Biochemist: The target is a YbaB/EbfC DNA-binding family protein from Cellulomonas: MRTDVWLADLQEQARRRLEDAAELQSRVAQVRATASDRSGTVTVTVDATGHLLDVQYASVGDLTPERLRTATLEAVAAARAAGDAQLVRATEGLVGAESLQDMVRGRVPEETRTALESELARYRDDAGRDAVR

The starting antibody Fv, numbered sequentially along each chain, is: VH: EVQLQESGPSLVKPSQTLSLTCSVTGDSDDAGRWSWIRKFPGNKLEYMGYINYSGSTYYHPSLKSRISITRDTSKNQYYLQLNSVTTEDTATYYCARLYENYWGQGTSVTVSS VL: DIVLTQSPATLSVTPGDSVSLSCRASQSVDTILHWYQQKSHESPRLLIKYAAALQSGIPSRFSGSGSGTDFTLSINSVETEDFGMYFCQQKYGNSVTFGGGTKLEIK

Backbone model:
Amino acid sequence: MRTDVWLADLQEQARRRLEDAAELQSRVAQVRATASDRSGTVTVTVDATGHLLDVQYASVGDLTPERLRTATLEAVAAARAAGDAQLVRATEGLVGAESLQDMVRGRVPEETRTALESELARYRDDAGRDAVR
Amino acid sequence: EVQLQESGPSLVKPSQTLSLTCSVTGDSDDAGRWSWIRKFPGNKLEYMGYINYSGSTYYHPSLKSRISITRDTSKNQYYLQLNSVTTEDTATYYCARLYENYWGQGTSVTVSS
Amino acid sequence: DIVLTQSPATLSVTPGDSVSLSCRASQSVDTILHWYQQKSHESPRLLIKYAAALQSGIPSRFSGSGSGTDFTLSINSVETEDFGMYFCQQKYGNSVTFGGGTKLEIK
């Protein structure tokens, strides 16, 4: 197998991985979920991380502060749940979807961490062999 | 657990008023919307309207001139009135809490001479 | 008021086929679109909330997608119990409407 053909193939694979990562990041950045409380009084929009992007109110003239508070909390919870579903759907079929979902929520995916540690260990071994020679 | 049951006449003559009752049992948070939906013989669903916890109502535009939804919170009952019915109002009528996915069994109403 | 247009009106399939049902809104409903199944002599059964959130007890062969005005319900490998009517429903603001329905029937 010729070295220049093998290197070109590796470069193409690396380019494709970068394009897939950019596509995945774009899909996550596009996640918007909108939901309301059970009475339809408060409507909330969130992003993939659950960050509040917008709040809309229906007619509020007959609301008590207590009902507005509970409606707002219910709408936020519903919007965050809908956002989780949208995130799962937007990343469906892509490699590492579960790991990405964990990272969006602030966790390092276990399988990704293990794979990276494996690659780093191989690099250290290769570098050590070259240095001895 | 919340349960809903529709009741009322199964036969109504044209030009009369259809009156249905939705009776609710079990614990309920009344902070939501109480809805009426009907299914026509051709299996089409039509959302008719709701009354919410504050008494505010919404009615489908096609029914707005004939429909009234009311409630008696002390009895945990919700009422549908549909005036001036025709044979086209023949349907199965449901009450529901759509957000929580609570549905009654439905009550069949035929409008016939 | 917001009109929901479902297509096709009837979908004839053999068990094991995969299908997609379309729902289009006359104006944006963001993600506040829900999918129901109704079989003969039963009350409607909620399948999916907020375009994509599969409800508890609903088989994973059901999925939903979309936002804004275009929405899809997908059934991967239709089973005999899946035949019946499918409705989309929106609850954006004060407006609540159902689509005209898609009948899923055995070929």
């Amino acid at each position: 197998m010729r070295t220049d053909v093998w290197l070109a193939d590796l470069q193409e694979q690396a380019r494709r991985r970068l394009e897939d990562a950019a596509e995945l990041q774009s899909r996550v950045a596009q996640v918007r979920a909108t939901a309301s409380d059970r009475s339809g009084t408060v409507t909330v929009t969130v992003d993939a991380t659950g960050h509040l992007l917008d709040v809309q109110y229906a007619s509020v003239g007959d609301l008590t502060p207590e009902r507005l508070r509970t409606a707002t909390l219910e709408a936020v919870a519903a919007a965050r749940a809908a956002g989780d579903a949208q995130l799962v759907r937007a990343t469906e079929g892509l490699v590492g979807a579960e790991s990405l979902q964990d990272m969006v929520r602030g966790r390092v995916p276990e399988e990704t961490r293990t794979a990276l540690e494996s690659e780093l260990a191989r690099y250290r071994d290769d570098a050590g062999r070259d240095a001895v020679r | 657990e919340v349960q809903l049951q529709e009741s009322g006449p199964s036969l109504v003559k044209p030009s009369q008023t259809l009156s249905l009752t939705c009776s609710v049992t079990g614990d309920s948070d009344d902070a939501g919307r109480w809805s009426w939906i009907r299914k026509f013989p051709g299996n089409k669903l039509e959302y008719m309207g709701y009354i919410n916890y504050s008494g505010s109502t919404y009615y489908h535009p096609s029914l707005k001139s004939r429909i009234s939804i009311t409630r008696d919170t002390s009895k945990n009952q919700y009422y549908l009135q549909l005036n001036s019915v025709t044979t086209e109002d023949t349907a199965t009528y449901y009450c529901a809490r759509l957000y929580e996915n609570y549905w009654g069994q439905g009550t069949s109403v035929t409008v016939s001479s | 008021d917001i009109v929901l247009t479902q297509s096709p009106a009837t979908l004839s399939v053999t068990p094991g086929d995969s299908v997609s049902l379309s729902c289009r809104a006359s104006q944006s409903v963001d993600t506040i679109l829900h999918w129901y199944q109704q079989k003969s002599h039963e009350s409607p059964r909620l399948l999916i909330k907020y375009a994509a959130a599969l409800q508890s007890g609903i088989p994973s062969r059901f999925s939903g997608s979309g936002s804004g005005t275009d929405f899809t319900l997908s059934i991967n490998s239709v089973e005999t119990e899946d035949f019946g009517m499918y409705f989309c429903q929106q609850k954006y603001g004060n407006s609540v409407t159902f689509g005209g329905g898609t009948k899923l029937e055995i070929k």

Structural biologist: All structures here are computer models, and every effect on binding is predicted from them rather than measured.

Biochemist: What does the first trial, light Y92H, do?

Structural biologist: It comes out far behind the starting design in the prediction. Light Tyr92, in CDR-L3, has no stable contact with the target, yet with histidine there the complex cannot be modelled reliably. The contacts don't explain this.

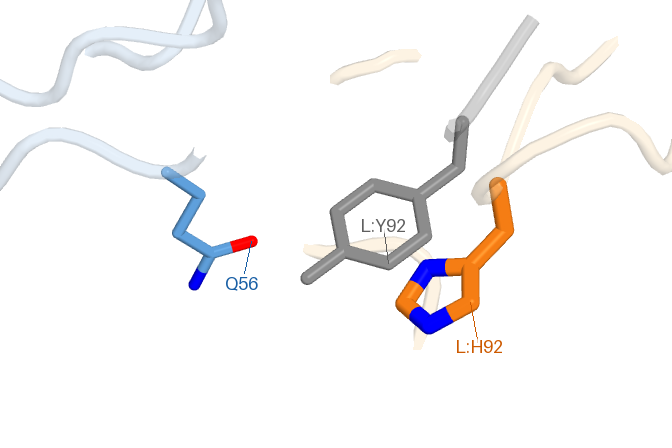
Light Y92H is overlaid on the earlier pose near target Gln56, with the old side chain gray, the new one orange and the target blue. These views use one predicted model apiece and draw its polar contacts as dashes; the discussion ignores those that don't recur across predictions.

Biochemist: And heavy R97L, in CDR-H3?

Structural biologist: Predicted affinity is lower. Heavy Arg97 lies close to target Arg38, so removing a like charge looks attractive, but leucine leaves the binding mode uncertain. Perhaps the arginine helps shape its own loop.

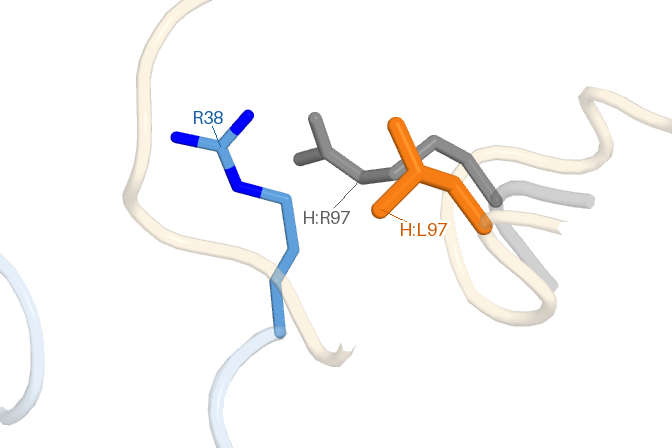
Heavy R97L is shown with target Arg38.

Biochemist: What about heavy E100D?

Structural biologist: It is predicted to impair binding greatly. Heavy Glu100 forms a salt bridge with target Arg38, whereas the variant finds no dependable pose. Aspartate keeps the charge but is one carbon shorter, so reach may matter.

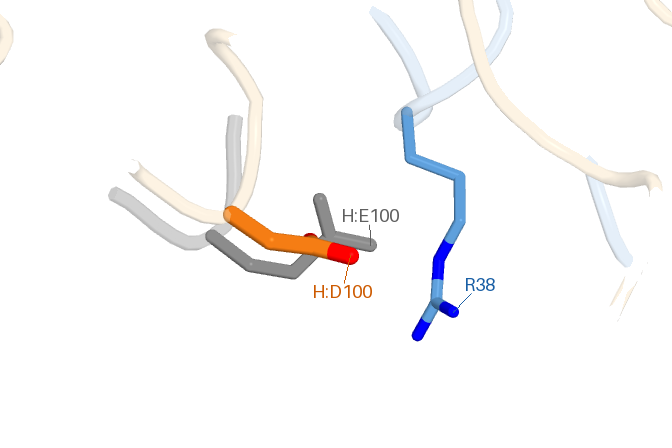
Heavy E100D is drawn beside target Arg38.

Biochemist: How does light T31V fare?

Structural biologist: It comes out behind in the prediction. Light Thr31, in CDR-L1, rests against target Ala33 and Gln86 and hydrogen-bonds to the backbone of target Thr34. Valine has a similar shape but no hydroxyl, which may be why no clear pose emerges.

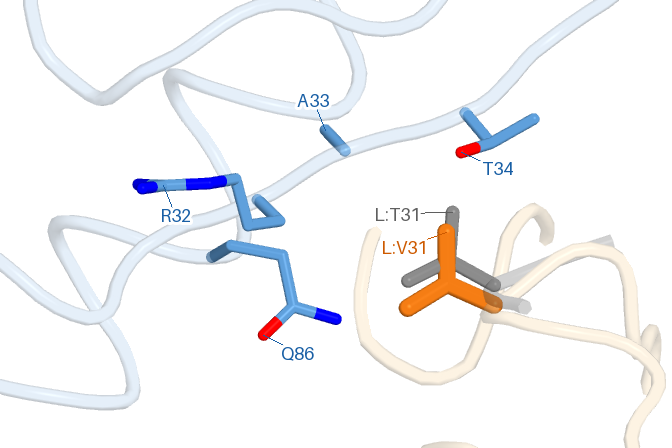
Light T31V is overlaid on the earlier pose by target Ala33, Thr34 and Gln86.

Biochemist: Next, heavy Y99W/light I32F?

Structural biologist: Predicted affinity is much lower. Heavy Tyr99 lies against target Asp37, Arg38 and Glu74, and light Ile32 against target Thr34. With both enlarged, the placement becomes unreliable. Crowding is plausible, but either mutation could be responsible.

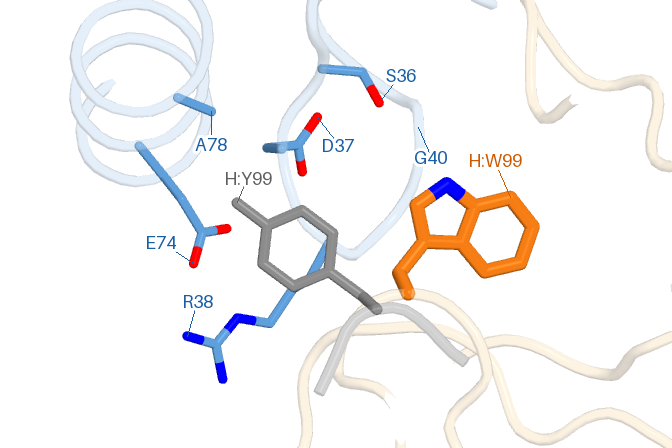
Heavy Y99W is overlaid on the earlier pose among target Asp37, Arg38 and Glu74.

Biochemist: What happens with light A51H, in CDR-L2?

Structural biologist: The prediction puts it far behind. Light Ala51 only grazes target Gln86, and the histidine variant has no trustworthy pose. There may be too little room for a ring.

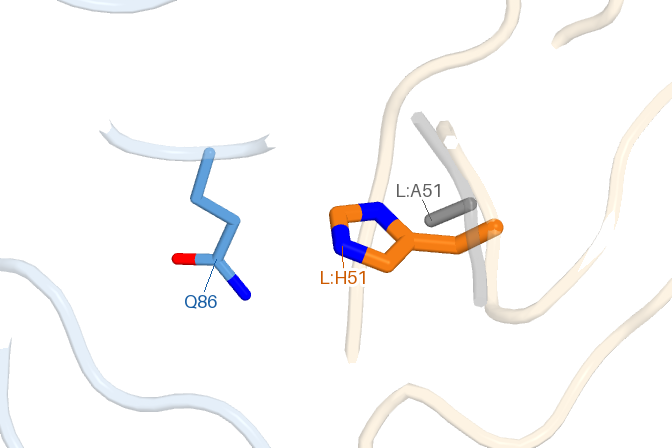
Light A51H appears with target Gln86.

Biochemist: And light A53V, in the same loop?

Structural biologist: It is predicted to improve binding and becomes the reference. Light Ala53 just brushes target Ala85, while valine packs against target Ala82, and light Tyr50 gains contact with target Ala78. Alanines give this helix a flat, nonpolar face, which the extra methyl groups probably cover better.

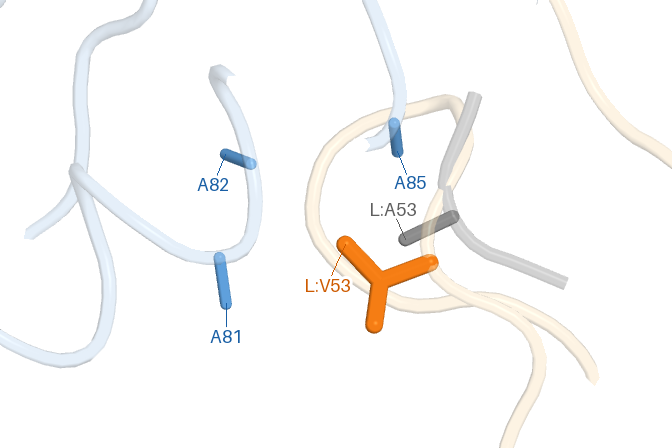
Light A53V is shown against target Ala81, Ala82 and Ala85.

Biochemist: On that reference, what does light D30N/Y50Q do?

Structural biologist: Predicted affinity is far lower. Light Asp30 touches target Thr34. Light Tyr50 covers target Ala35, Ala78 and Ala82 and hydrogen-bonds to the backbone of target Ser36. The variant has no convincing pose, and the cause could be the lost charge, the lost tyrosine or both.

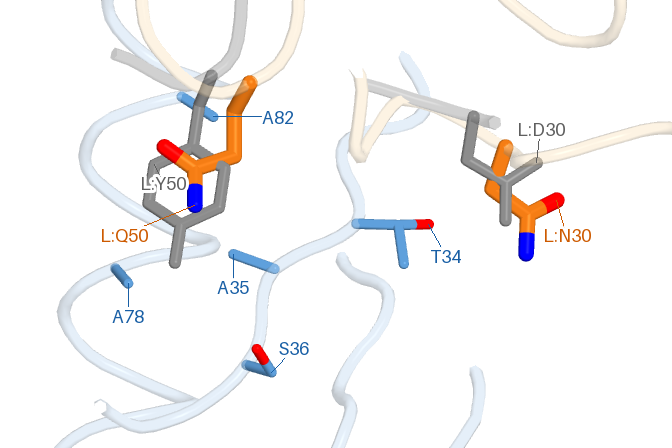
Light D30N/Y50Q is drawn with target Thr34, Ala35, Ser36, Ala78 and Ala82.

Biochemist: How about heavy Y53H/Y99F?

Structural biologist: It comes out about level in the prediction, so the reference stays. In CDR-H2, heavy His53 trades the tyrosine's packing on target Ser39 and Leu63 for packing and a hydrogen bond with target Arg67. Heavy Phe99 keeps target Arg38 but loses Asp37, Glu74 and the tyrosine's hydrogen bond to the Ser36 backbone. Gains and losses may cancel.

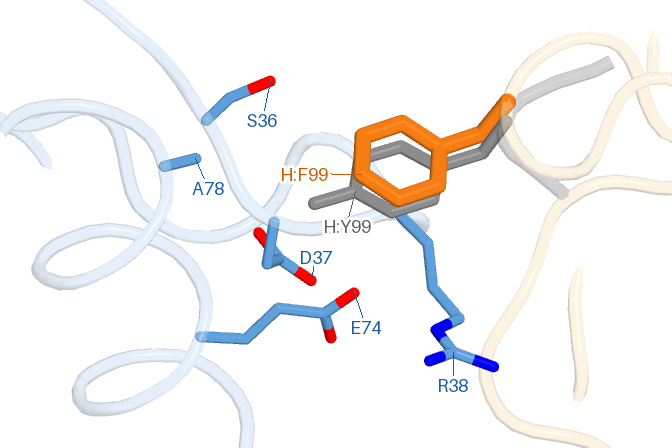
Heavy Y99F is shown with target Ser36, Asp37, Arg38 and Glu74.

Biochemist: And heavy Y99S/light I32M?

Structural biologist: That pair is predicted to impair binding severely, with no reliable pose. Serine probably cannot reach along target Arg38 as heavy Tyr99 does, and methionine puts a flexible chain where branched light Ile32 meets target Thr34. Their effects can't be separated.

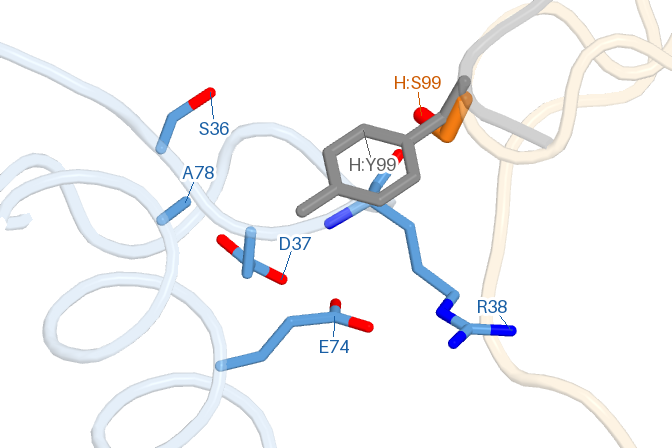
Heavy Y99S is overlaid on the earlier pose near target Asp37, Arg38 and Glu74.

Biochemist: What comes of heavy S54T/light I32L?

Structural biologist: It comes out ahead in the prediction and becomes the reference, keeping light Val53. Light Leu32 retains isoleucine's contact with target Thr34 and adds Ala35, perhaps because its branching suits this strand. Heavy Ser54 skims target Asp62, while threonine makes no lasting contact. Nearby, heavy Asn52 gains a hydrogen bond to the backbone of target Ser39. Either mutation could supply the benefit.

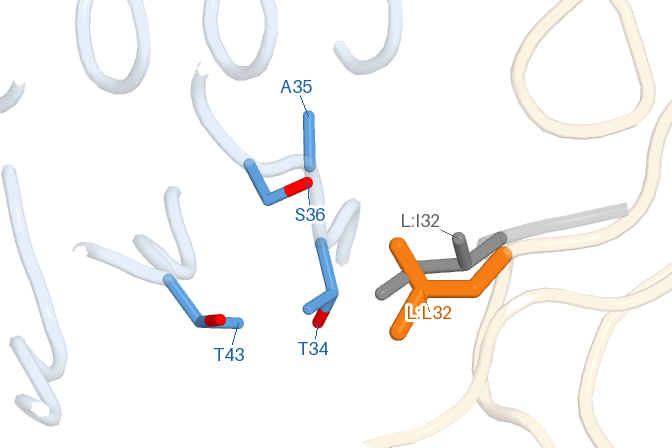
Light I32L is shown beside target Thr34, Ala35 and Ser36.

Biochemist: Then heavy Y99K/light T31E?

Structural biologist: Predicted affinity is much lower, and the pose is uncertain. Lysine brings positive charge to where heavy Tyr99 meets target Arg38. Glutamate removes the light Thr31 hydroxyl, the likely partner of the target Thr34 backbone. Either change could hurt.

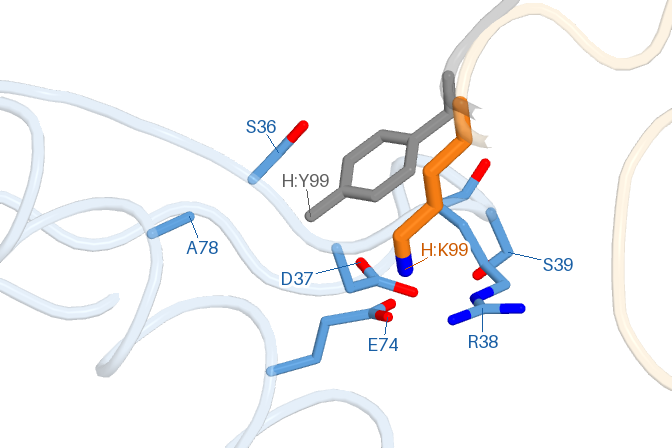
Heavy Y99K is overlaid on the earlier pose by target Asp37, Arg38 and Glu74.

Biochemist: What about heavy Y99S/light Y50F?

Structural biologist: It falls far behind in the prediction, without a dependable pose. Serine again shortens the side chain facing target Arg38, while phenylalanine keeps the ring of light Tyr50 but drops the hydroxyl that presumably bonds to target Ser36. Neither is isolated here.

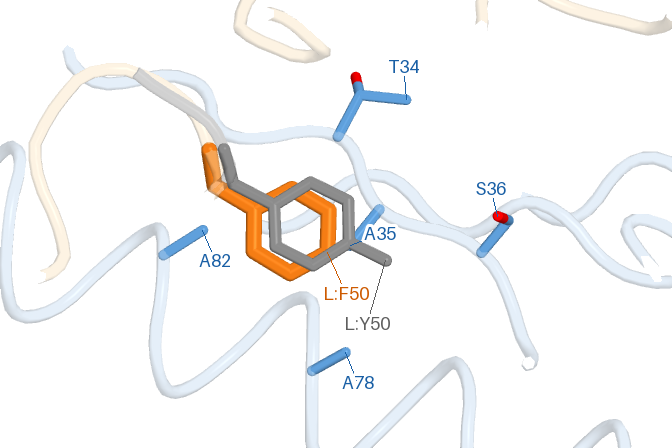
Light Y50F is overlaid on the earlier pose with target Ala35, Ser36, Ala78 and Ala82.

Biochemist: And heavy Y99E/N101D?

Structural biologist: Predicted affinity is higher, and both mutations join the reference. Heavy Glu99 still lies against target Arg38, giving up the tyrosine's contacts with Asp37 and Glu74. Heavy residue 101 has no stable target contact as asparagine or aspartate, and light Lys91 gains a hydrogen bond to target Ser36. Extra negative charge may suit the arginine, though no new salt bridge appears and neither mutation alone can be credited.

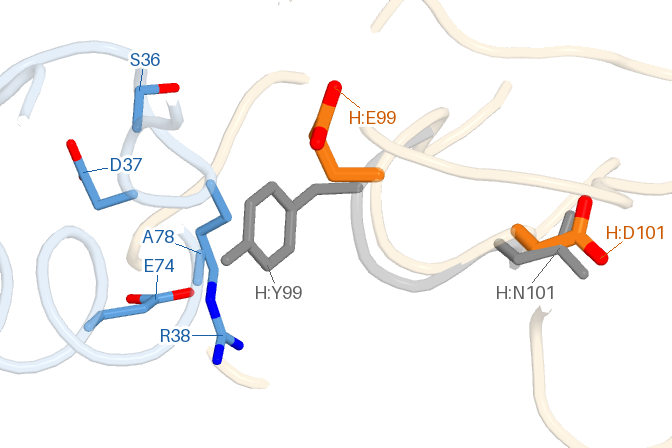
Heavy Y99E/N101D is drawn with target Ser36, Asp37, Arg38 and Glu74.

Biochemist: How does heavy N52D/light L32Y compare?

Structural biologist: It is predicted to impair binding sharply, and no clear pose emerges. Aspartate cannot donate a hydrogen bond as heavy Asn52 may do to the target Ser39 backbone. Tyrosine may also be too bulky where light Leu32 meets target Thr34 and Ala35.

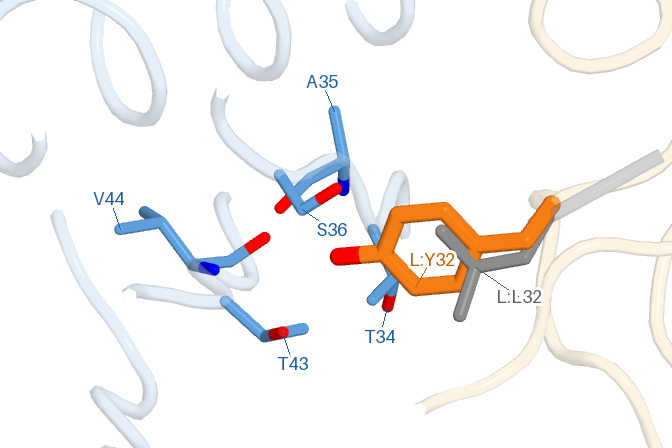
Light L32Y is overlaid on the earlier pose against target Thr34, Ala35 and Ser36.

Biochemist: And heavy R33D/light Y50F?

Structural biologist: In the prediction it comes out far behind, with no reliable placement. Heavy Arg33, in CDR-H1, packs against target Ser39 and hydrogen-bonds to its backbone, which a short, acidic aspartate is unlikely to reproduce. Light Tyr50 again loses its hydroxyl, so the cause remains ambiguous.

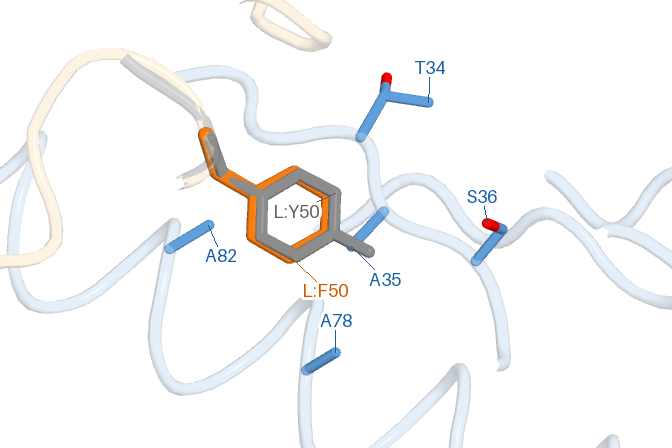
Light Y50F is overlaid on the earlier pose near target Ala35, Ser36, Ala78 and Ala82.

Biochemist: Which design is best overall?

Structural biologist: The one carrying heavy S54T/Y99E/N101D and light I32L/A53V. It has a confidently modelled interface and comes out far ahead of the start in the prediction. Its sequence is: VH: EVQLQESGPSLVKPSQTLSLTCSVTGDSDDAGRWSWIRKFPGNKLEYMGYINYTGSTYYHPSLKSRISITRDTSKNQYYLQLNSVTTEDTATYYCARLEEDYWGQGTSVTVSS VL: DIVLTQSPATLSVTPGDSVSLSCRASQSVDTLLHWYQQKSHESPRLLIKYAAVLQSGIPSRFSGSGSGTDFTLSINSVETEDFGMYFCQQKYGNSVTFGGGTKLEIK

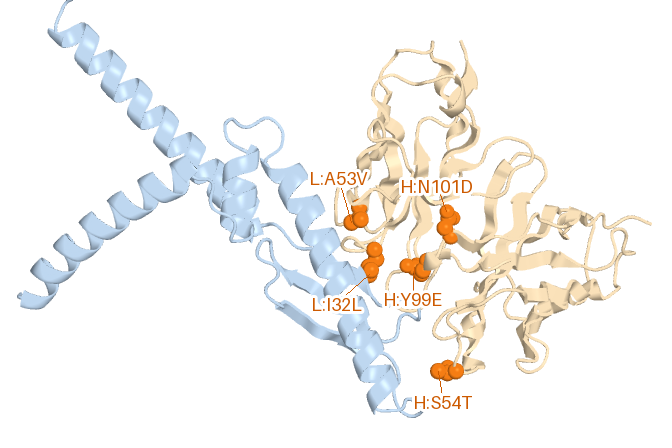
The final complex shows the target in pale blue, the binder in pale orange and the changed side chains as orange spheres.

Biochemist: So what does this target want from a binder?

Structural biologist: The predictions favor acidic side chains around two target arginines. Heavy Asp29 and Glu100 form salt bridges with Arg38, with heavy Glu99 alongside, and heavy Asp30 pairs with Arg67, which heavy Tyr53 also touches. They favor hydrogen bonds to exposed target backbone too: light Thr31 to Thr34, light Tyr50 to Ser36, and heavy Arg33 and Asn52 to Ser39. The target's alanines suit compact nonpolar partners, with light Leu32 on Ala35, light Val53 on Ala82 and light Ala52 on Ala85, beside the ring of light Tyr50.

The single mutations argue against shortening heavy Glu100, removing the light Thr31 hydroxyl, or putting leucine at heavy 97 or histidine at light 51 or 92. Aromatics at light 32, replacements for light Tyr50, and tryptophan, serine or lysine at heavy 99 also look unfavorable, though that evidence comes only from paired mutations.